# Minibinder variants against Synechocystis sll0720

The target was the uncharacterized protein sll0720 from Synechocystis sp.: MTADKYTVAINENALKILGEIVFLMGASQNFAKYPVSFIINYLLPSIYLNQYRIYRTVKDNKPIGFACWAFINDQVEKELIENDINLSVEERNSGENIYVLYFIAPFGHAKQIVHDLKNNIFPNKIVKGLRLDKDGKKVLRVATYYC

The starting design was a helical minibinder of 94 residues: MIELSEDQEMLVLFLMNVFEVLGEVTEEDDELIIKLVSSLSKEEMKILDKGLDKIEETGSYDFLDEIRKVYSEKARELLDEIANKIFERAASKQ

A model of the two together, with the target as the first chain:
Amino acid sequence: MTADKYTVAINENALKILGEIVFLMGASQNFAKYPVSFIINYLLPSIYLNQYRIYRTVKDNKPIGFACWAFINDQVEKELIENDINLSVEERNSGENIYVLYFIAPFGHAKQIVHDLKNNIFPNKIVKGLRLDKDGKKVLRVATYYC
Amino acid sequence: MIELSEDQEMLVLFLMNVFEVLGEVTEEDDELIIKLVSSLSKEEMKILDKGLDKIEETGSYDFLDEIRKVYSEKARELLDEIANKIFERAASKQ
Repeated sequence: MTADKYTVAINENALKILGEIVFLMGASQNFAKYPVSFIINYLLPSIYLNQYRIYRTVKDNKPIGFACWAFINDQVEKELIENDINLSVEERNSGENIYVLYFIAPFGHAKQIVHDLKNNIFPNKIVKGLRLDKDGKKVLRVATYYC
Repeated sequence: MIELSEDQEMLVLFLMNVFEVLGEVTEEDDELIIKLVSSLSKEEMKILDKGLDKIEETGSYDFLDEIRKVYSEKARELLDEIANKIFERAASKQ
């Protein structure tokens, strides 16, 4: 069964993180148009798995970026590339291929965030990133990074 | 289909992010950004990378004028095409 959105741990910290993600999406030209169901179906599974990071300013603790990822096997990778990025909780932790699924940096901090992903989160790993269609659901291009 | 090195992929990502801050970047713009970056020499890539650092550090986009002075004619034309489209979209939101 895909992640049951009512069984994802809804606690005070998770609600704070969702609010920060909504703020980041609202600041983005593209992500601001996405429906709430996008958050539930495409973001929450990685948040439940703790496969995400929110980036905040040191001074004001304001959110400036968000990235989330999945660890997928070859069959799930094929499904992702050929069909739809809507992966279940189980699929997002199915194997060893590392995919950054969503990357939100509405204030121009992409370089700093990528530095953290490469050096602190995925050192010495091969990581794939995605360029998605306007709805954030289908893969248009895969980029490979050697961290 | 253009295959990009890791350095090229990084520059594509960072340049897309710069333009995404300014306005909506479409799939067609995506292709133009890739075409631009794939056409750059190693020296032109270094100049772009330094300019991206300056944007992130200062918020200043003045590096675009410096890049245009030293880039090849093809690279300048691609950069101008992308920037004009994005700036026009940003202006029309007002």

The site spanned a target helix carrying Ala110, Lys111, Val114 and Lys118, and strands carrying Phe103, Arg131, Arg141, Tyr145 and Tyr146. It offered a hydrophobic surface bordered by positive charges, with the target's Gln29 and Asn30 loop to one side. Binder helix 1 lay across it, helix 2 met the strands, and helix 3 met the target helix.

All structures and effects on binding here are a prediction model's estimates, presumably reasonable but not measured. Each mutant was built on and compared with the working design, meaning the best one up to that point.

## Helix 1 and the loop after it

The first mutant carried E9F. The binder's Glu9, in helix 1, had formed a salt bridge with target Arg141 while resting against Ala143 and Tyr145. The mutant ranked far lower and was dropped. It could not be placed reliably on the target, so no new contacts could be read. Phenylalanine cannot supply a countercharge to arginine, and its ring may also have been too bulky there.

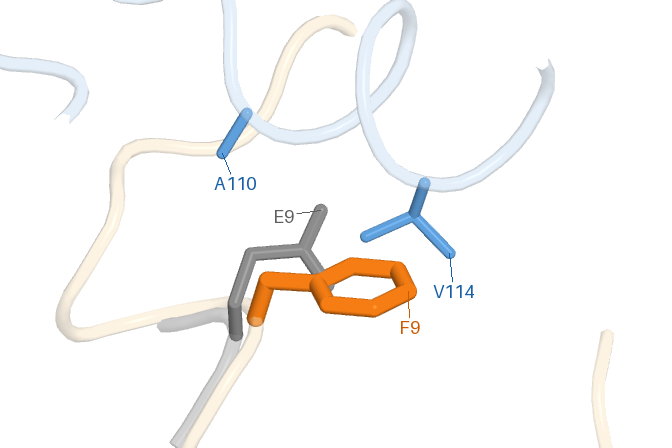
E9F with target Ala110 and Val114, the old binder overlaid on the new pose, showing the old side chain in gray, the new one in orange and target residues in blue. These views use one predicted model apiece and draw its polar contacts as dashes; only those that persist from model to model count as bonds in the text.

E24P replaced a glutamate in the loop after helix 1 that had paired with target Lys33. This was predicted to improve binding, and the mutant became the working design. Pro24 leaned on that lysine, and binder Glu20 gained backbone hydrogen bonds to target Ser28, Gln29 and Asn30, while binder Asn17 and Val21 gave up some contacts. Proline restricts the backbone and may have steadied the loop enough to outweigh the lost charge pair.

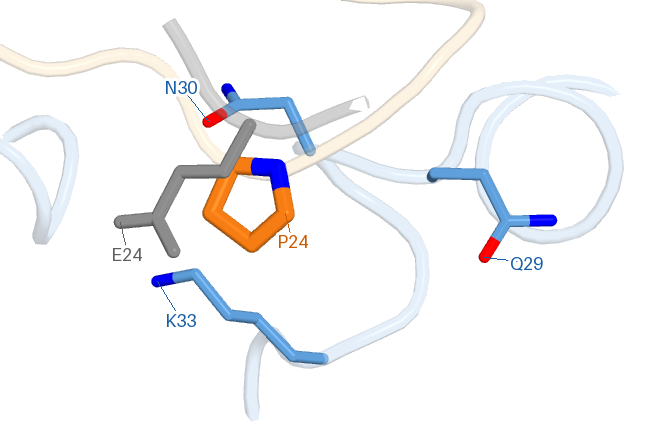
E24P with target Gln29, Asn30 and Lys33, the old binder overlaid on the new pose.

F14V shrank a helix 1 side chain that had covered target Ala110, Lys111 and Val114. The ranking hardly moved, and the change was not kept. Val14 reached only Lys111, but binder Leu13 now met target Phe103 and Val114, which may have made up for the missing ring.

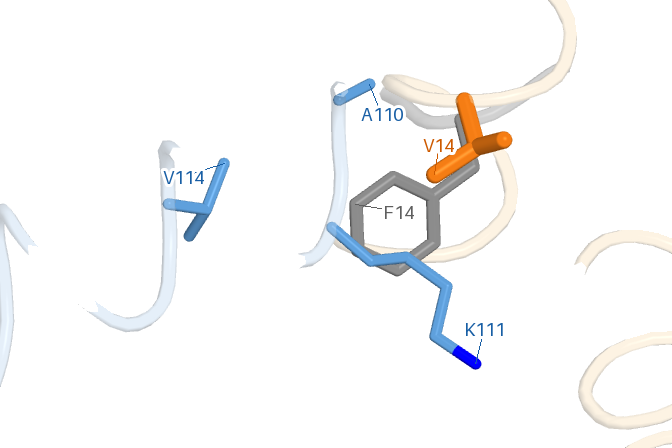
F14V with target Ala110, Lys111 and Val114.

F14D, V21K and P24Q came together. Binder Phe14 had lain on the target helix, Val21 had touched target Pro106 and bonded to the Gln29 backbone, and Pro24 had met target Lys33. The modelled interaction got much weaker, and the mutant was discarded. Asp14 formed a salt bridge with target Lys111 and Gln24 hydrogen-bonded to target Lys33, but Lys21 lost the Pro106 contact. The new polar pairings probably repaid too little of the lost hydrophobic burial, though no single change could be blamed.

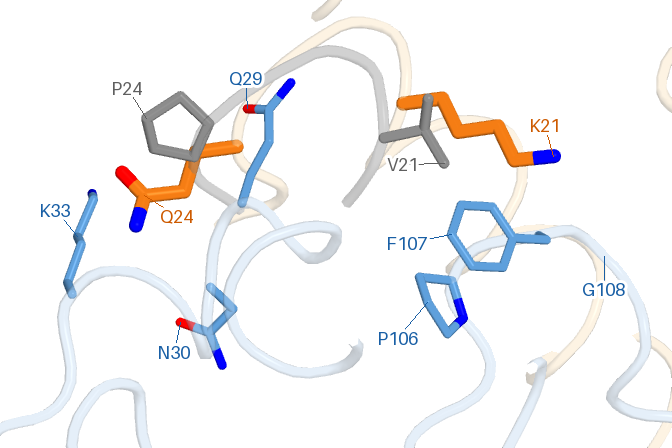
V21K and P24Q near target Gln29, Lys33, Pro106 and Phe107, the old binder overlaid on the new pose.

## The hydrophobic centre and its borders

M10F put a ring in helix 1 where methionine had nestled among target Val114, Lys118 and Tyr145. It was predicted to impair binding and was set aside. Phe10 met Val114, Tyr145 and Tyr146, but binder Glu6, a turn away, lost its salt bridge to Lys118 and its hydrogen bond to the Tyr146 backbone. The rigid ring seemed to compete with this glutamate for room.

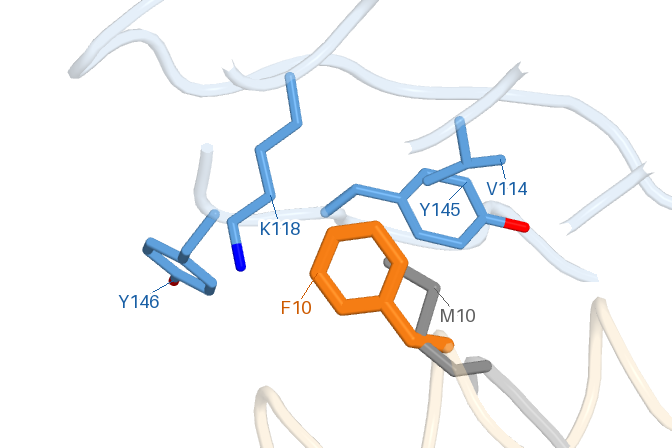
M10F with target Val114, Lys118, Tyr145 and Tyr146.

E6D, E9D, D49E and E56D altered side-chain lengths while preserving charge. In binder helix 1, Glu6 and Glu9 had paired with target Lys118 and Arg141. In helix 3, Asp49 had paired with target Lys111, and Glu56 had hydrogen-bonded to His109 and Gln112. This mutant ranked far below the working design and was dropped. The salt bridges survived, yet Asp6 no longer lay against the target tyrosines, Glu49 lost a backbone hydrogen bond, and Asp56 held only Gln112. Binder Glu20 also lost its backbone bonds to the target. Reach apparently mattered as well as charge somewhere in this set.

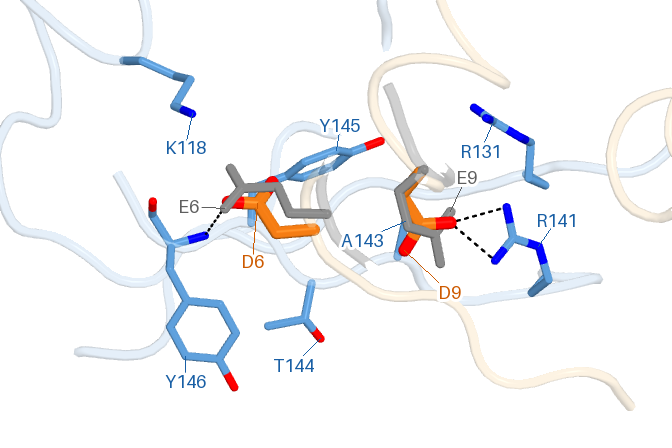
E9D and E6D with target Lys118, Arg141, Tyr145 and Tyr146.

M10F returned alongside N17Q and G23V. Binder Met10 had sat by target Val114, Asn17 had hydrogen-bonded to the Ala105 backbone, and the loop residue Gly23 had grazed target Gln29 and Asn30. The modelled interaction weakened, so the working design stood. Gln17 rested on target Phe103 and Ala110, and Val23 made little contact. With Phe10 against Val114 and Tyr145, binder Glu6 again lost its hold, suggesting the same crowding as before.

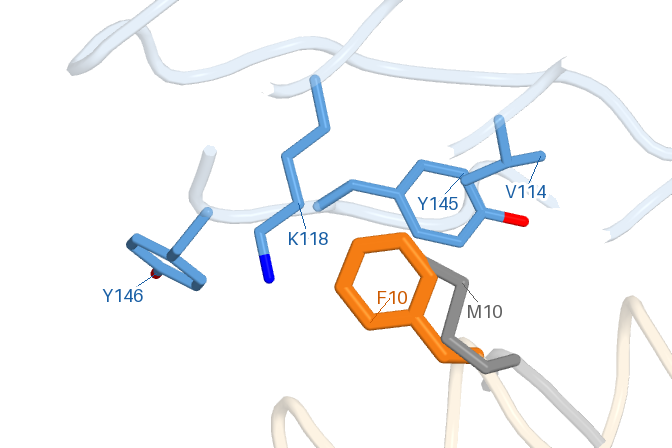
M10F in this combination, with target Val114, Lys118, Tyr145 and Tyr146.

Another mutant combined E6W, M10Y, N17V and P24S. Binder Glu6 and Met10 had shared target Lys118 and Tyr145, Asn17 had bonded to Ala105, and Pro24 had touched target Lys33. Predicted binding was essentially unchanged, and nothing was carried forward. Trp6 spread over target Thr144 to Tyr146, while Tyr10 took over the hydrogen bond to the Tyr146 backbone. Val17 found target Phe103, Ala105 and Ala110, and Ser24 bonded to target Lys33. A ring at position 10 thus looked tolerable in a setting without Glu6.

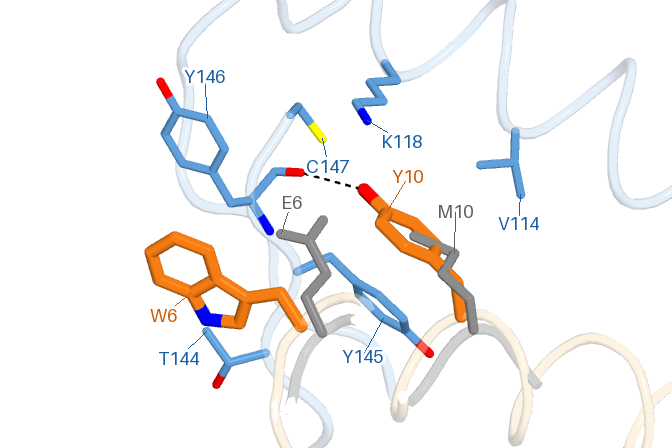
M10Y and E6W with target Val114, Lys118 and Thr144 to Cys147.

L4M, E20N, V21E and I34Q changed both ends of the site. Binder Leu4 had skimmed target Arg141, and Ile34 in helix 2 had rested on it. Binder Glu20 and Val21 had held the target loop around Gln29, with Val21 also against Pro106. The set was predicted to impair binding severely and was rejected. Asn20 hydrogen-bonded to target Ser28 and Asn30 and Gln34 stayed on Arg141, but Met4 had no lasting contact and Glu21 left Pro106. Making positions 21 and 34 polar may have been costly, although neither change was tested alone.

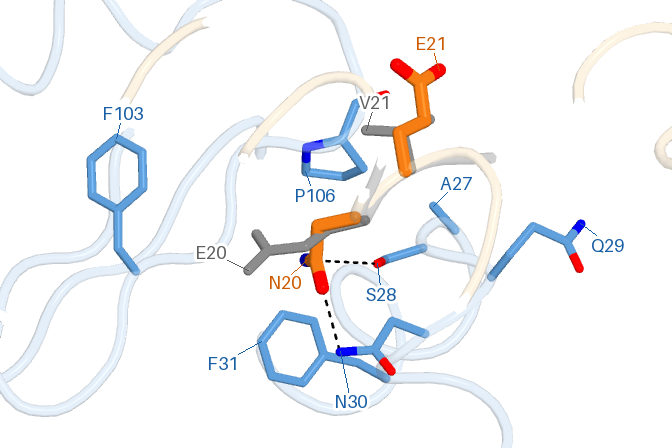
E20N and V21E with target Ser28, Gln29, Asn30, Phe31 and Pro106.

E6S, M10F, F14V and I55F followed. Binder Glu6, Met10 and Phe14 had lined the surface from target Tyr146 across to Ala110, while Ile55 in helix 3 had no stable partner. The mutant ranked higher and became the working design. Ser6 preserved the tyrosine contacts and the Tyr146 backbone bond, and Phe10 reached target Val114, Lys118 and Tyr145. Val14 met target Lys111 and Val114, and Phe55 met Gly108. Since M10F alone had ranked lower and F14V alone had been neutral, context mattered. Smaller neighbours plausibly made room for the ring, though Phe55 may also have contributed.

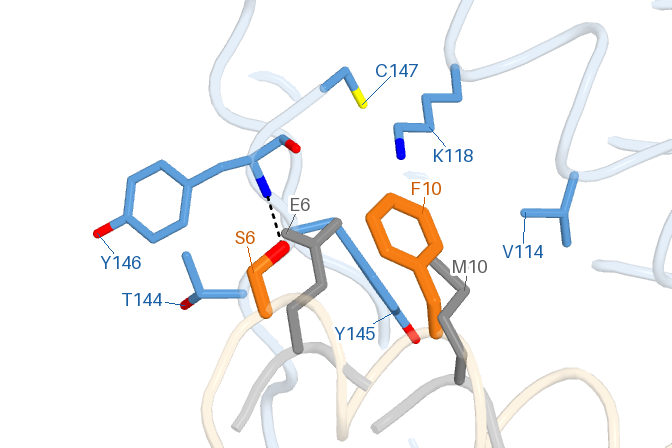
M10F and E6S with target Val114, Lys118, Tyr145 and Tyr146.

## Along the target helix and out to the edges

D53E lengthened a helix 3 aspartate that had formed a salt bridge with target Lys111. The modelled interaction was about as strong as before, and Asp53 was retained. Glu53 touched the lysine without the salt bridge. That loss perhaps mattered little because binder Asp49 also offered Lys111 a negative charge.

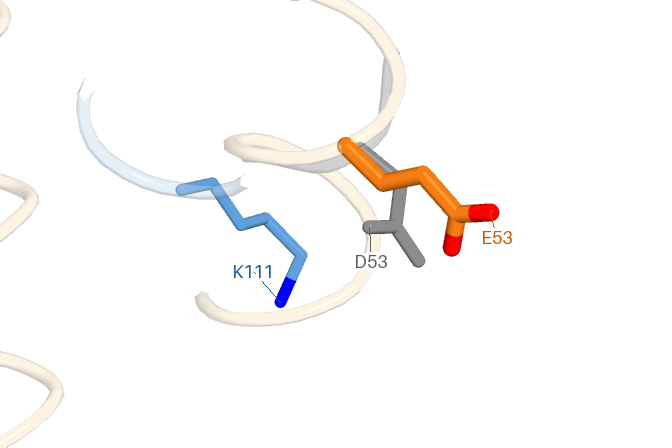
D53E with target Lys111.

L13N placed a polar amide in the middle of helix 1, where leucine had contacted target Val114 and Tyr145. It ranked level with the working design and was not adopted. Asn13 only brushed those residues and target Phe103. Despite its central location, the leucine seemed to contribute little.

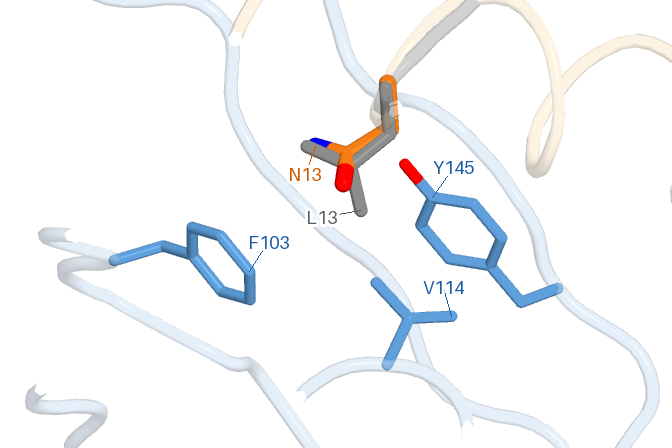
L13N with target Phe103, Val114 and Tyr145.

G23D added a charge to the binder loop, where glycine had made only glancing contact with target Gln29. The change was predicted to impair binding and was left out. Asp23 was no more engaged, and several distant contacts shifted: binder Glu27 left target Leu140, and binder Phe55 left Gly108. Local contacts did not explain the result, though an altered loop shape could have moved the helices.

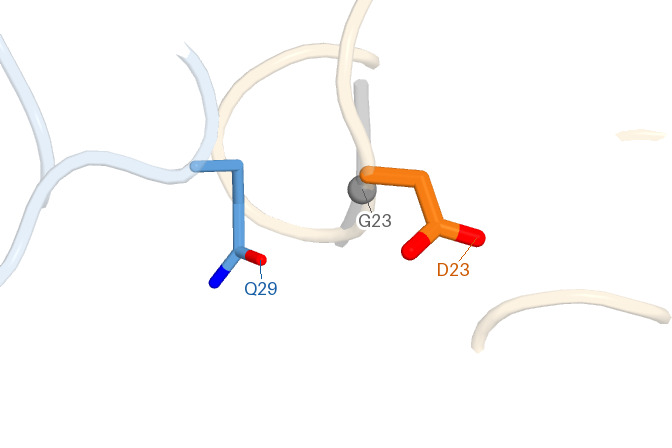
G23D with target Gln29.

M16E, G23V and S92A were made together. Binder Met16 in helix 1 had lain against target Arg131, Gly23 had been at the edge of target Gln29, and Ser92 in helix 5 had no regular contact. The modelled interaction got slightly stronger, making this the working design. Glu16 formed a salt bridge with Arg131, while Val23 and Ala92 added no contacts. The charge pair was the most visible explanation, but its effect was not isolated.

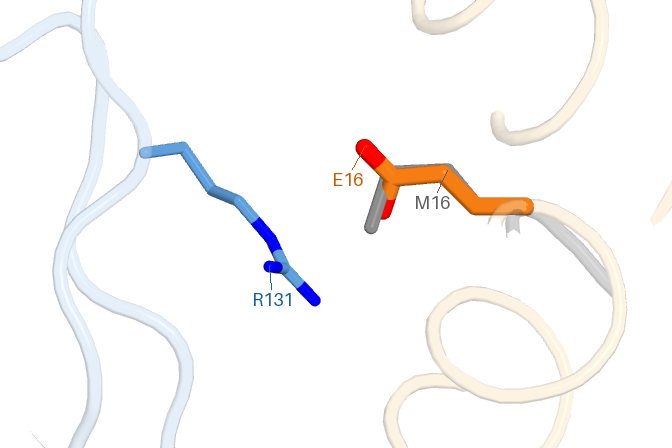
M16E with target Arg131.

S5D changed a loop serine ahead of helix 1 that had no persistent contact with the target. Predicted binding stayed much the same, and the serine remained. Asp5 found no partner either, presumably lying too far from the target's positive charges to benefit.

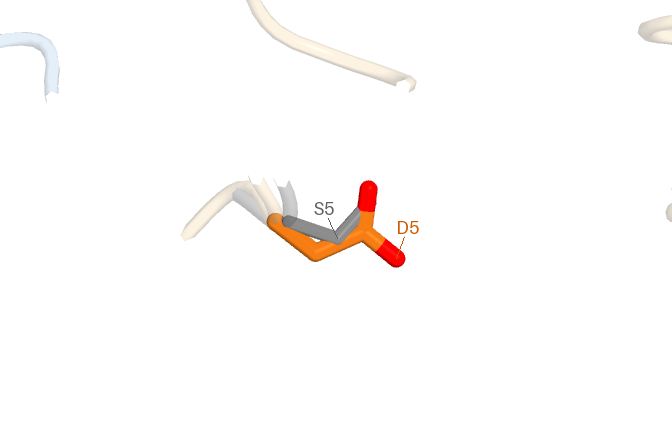
S5D, with no target residue near enough to be drawn.

V14F, G51L and E56D involved helices 1 and 3. Binder Val14 had touched target Lys111, Gly51 had no settled contact, and Glu56 had hydrogen-bonded to the target backbone from Ala110 to Gln112. The mutant ranked about the same and was not kept. Phe14 regained target Ala110 and Val114, Leu51 stayed unengaged, and the shorter Asp56 merely touched Gln112. Added burial may have offset the lost hydrogen bonds.

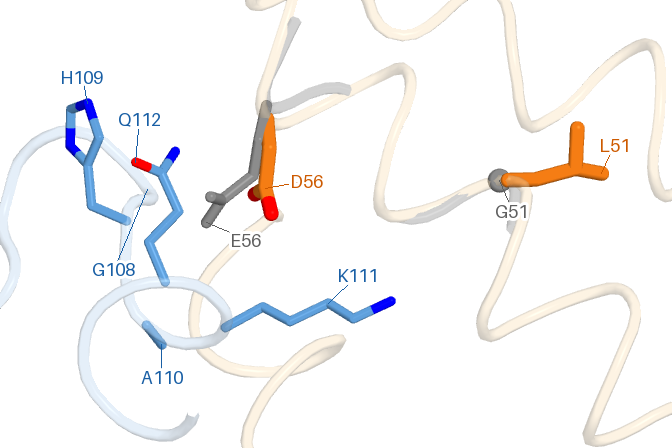
E56D and G51L with target Gly108 to Gln112.

L13H, N17I, D49W and K93N formed another mutant. Binder Leu13 had met target Tyr145, Asn17 had met Phe103 and Ala110, Asp49 had paired with Lys111, and Lys93 in helix 5 had hydrogen-bonded to target Gln29. There was no clear shift in predicted binding, so the working design stayed. His13 moved to target Phe103, Ile17 added Ala105, Trp49 lay against Lys111, and Asn93 lost contact. Binder Glu20 gained a salt bridge with target Arg131. These gains and losses may have cancelled.

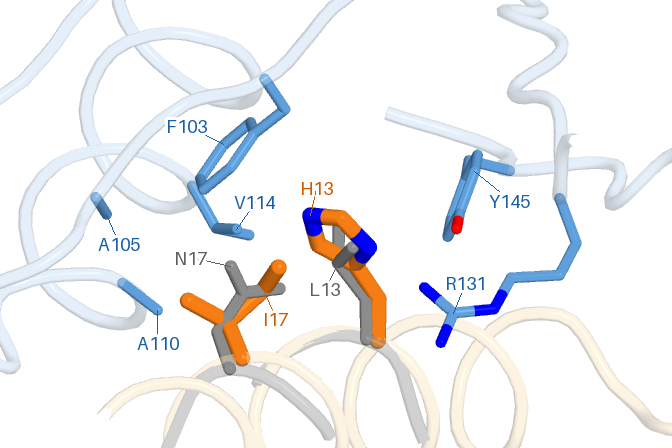
N17I and L13H with target Phe103, Ala105, Ala110 and Tyr145.

## The whole interface

The best design overall carried E6S, M10F, F14V, M16E, G23V, P24 from E24P, I55F and S92A. It ranked far higher than the start, and its interface was predicted with confidence.

Its sequence was: MIELSSDQEFLVLVLENVFEVLVPVTEEDDELIIKLVSSLSKEEMKILDKGLDKFEETGSYDFLDEIRKVYSEKARELLDEIANKIFERAAAKQ

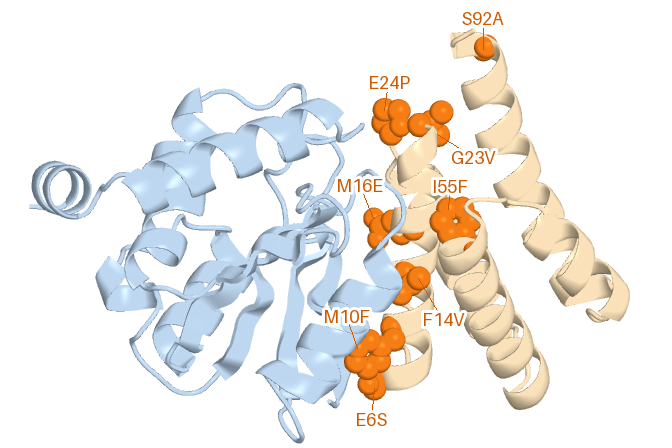
The final complex, with the target in pale blue, the binder in pale orange and side chains that differ from the start as orange spheres.

The predictions favored a binder whose helix 1 covered target Val114 and Tyr145 and presented acids to the neighbouring arginines. Binder Glu9 paired with target Arg141, and Glu16, on weaker evidence, suited Arg131. Phenylalanine at binder position 10 was favored in company with the small Ser6 and Val14 and with Phe55, and proline was favored at loop position 24. On helix 3, Asp49, Asp53 and Glu56 engaged target Lys111 and Gln112, although individual bonds there appeared replaceable. Binder positions 13, 14 and 17 accepted several side chains.

The predictions disfavored phenylalanine at binder position 9, Phe10 beside Glu6, and aspartate at 23. Both mutants with a charge at position 21 ranked far lower, as did the one that exchanged several acids for longer or shorter ones, though each mixed several changes. The cautious reading was to keep position 21 hydrophobic, avoid a charge at 14, and match each acid to its target partner in reach as well as charge.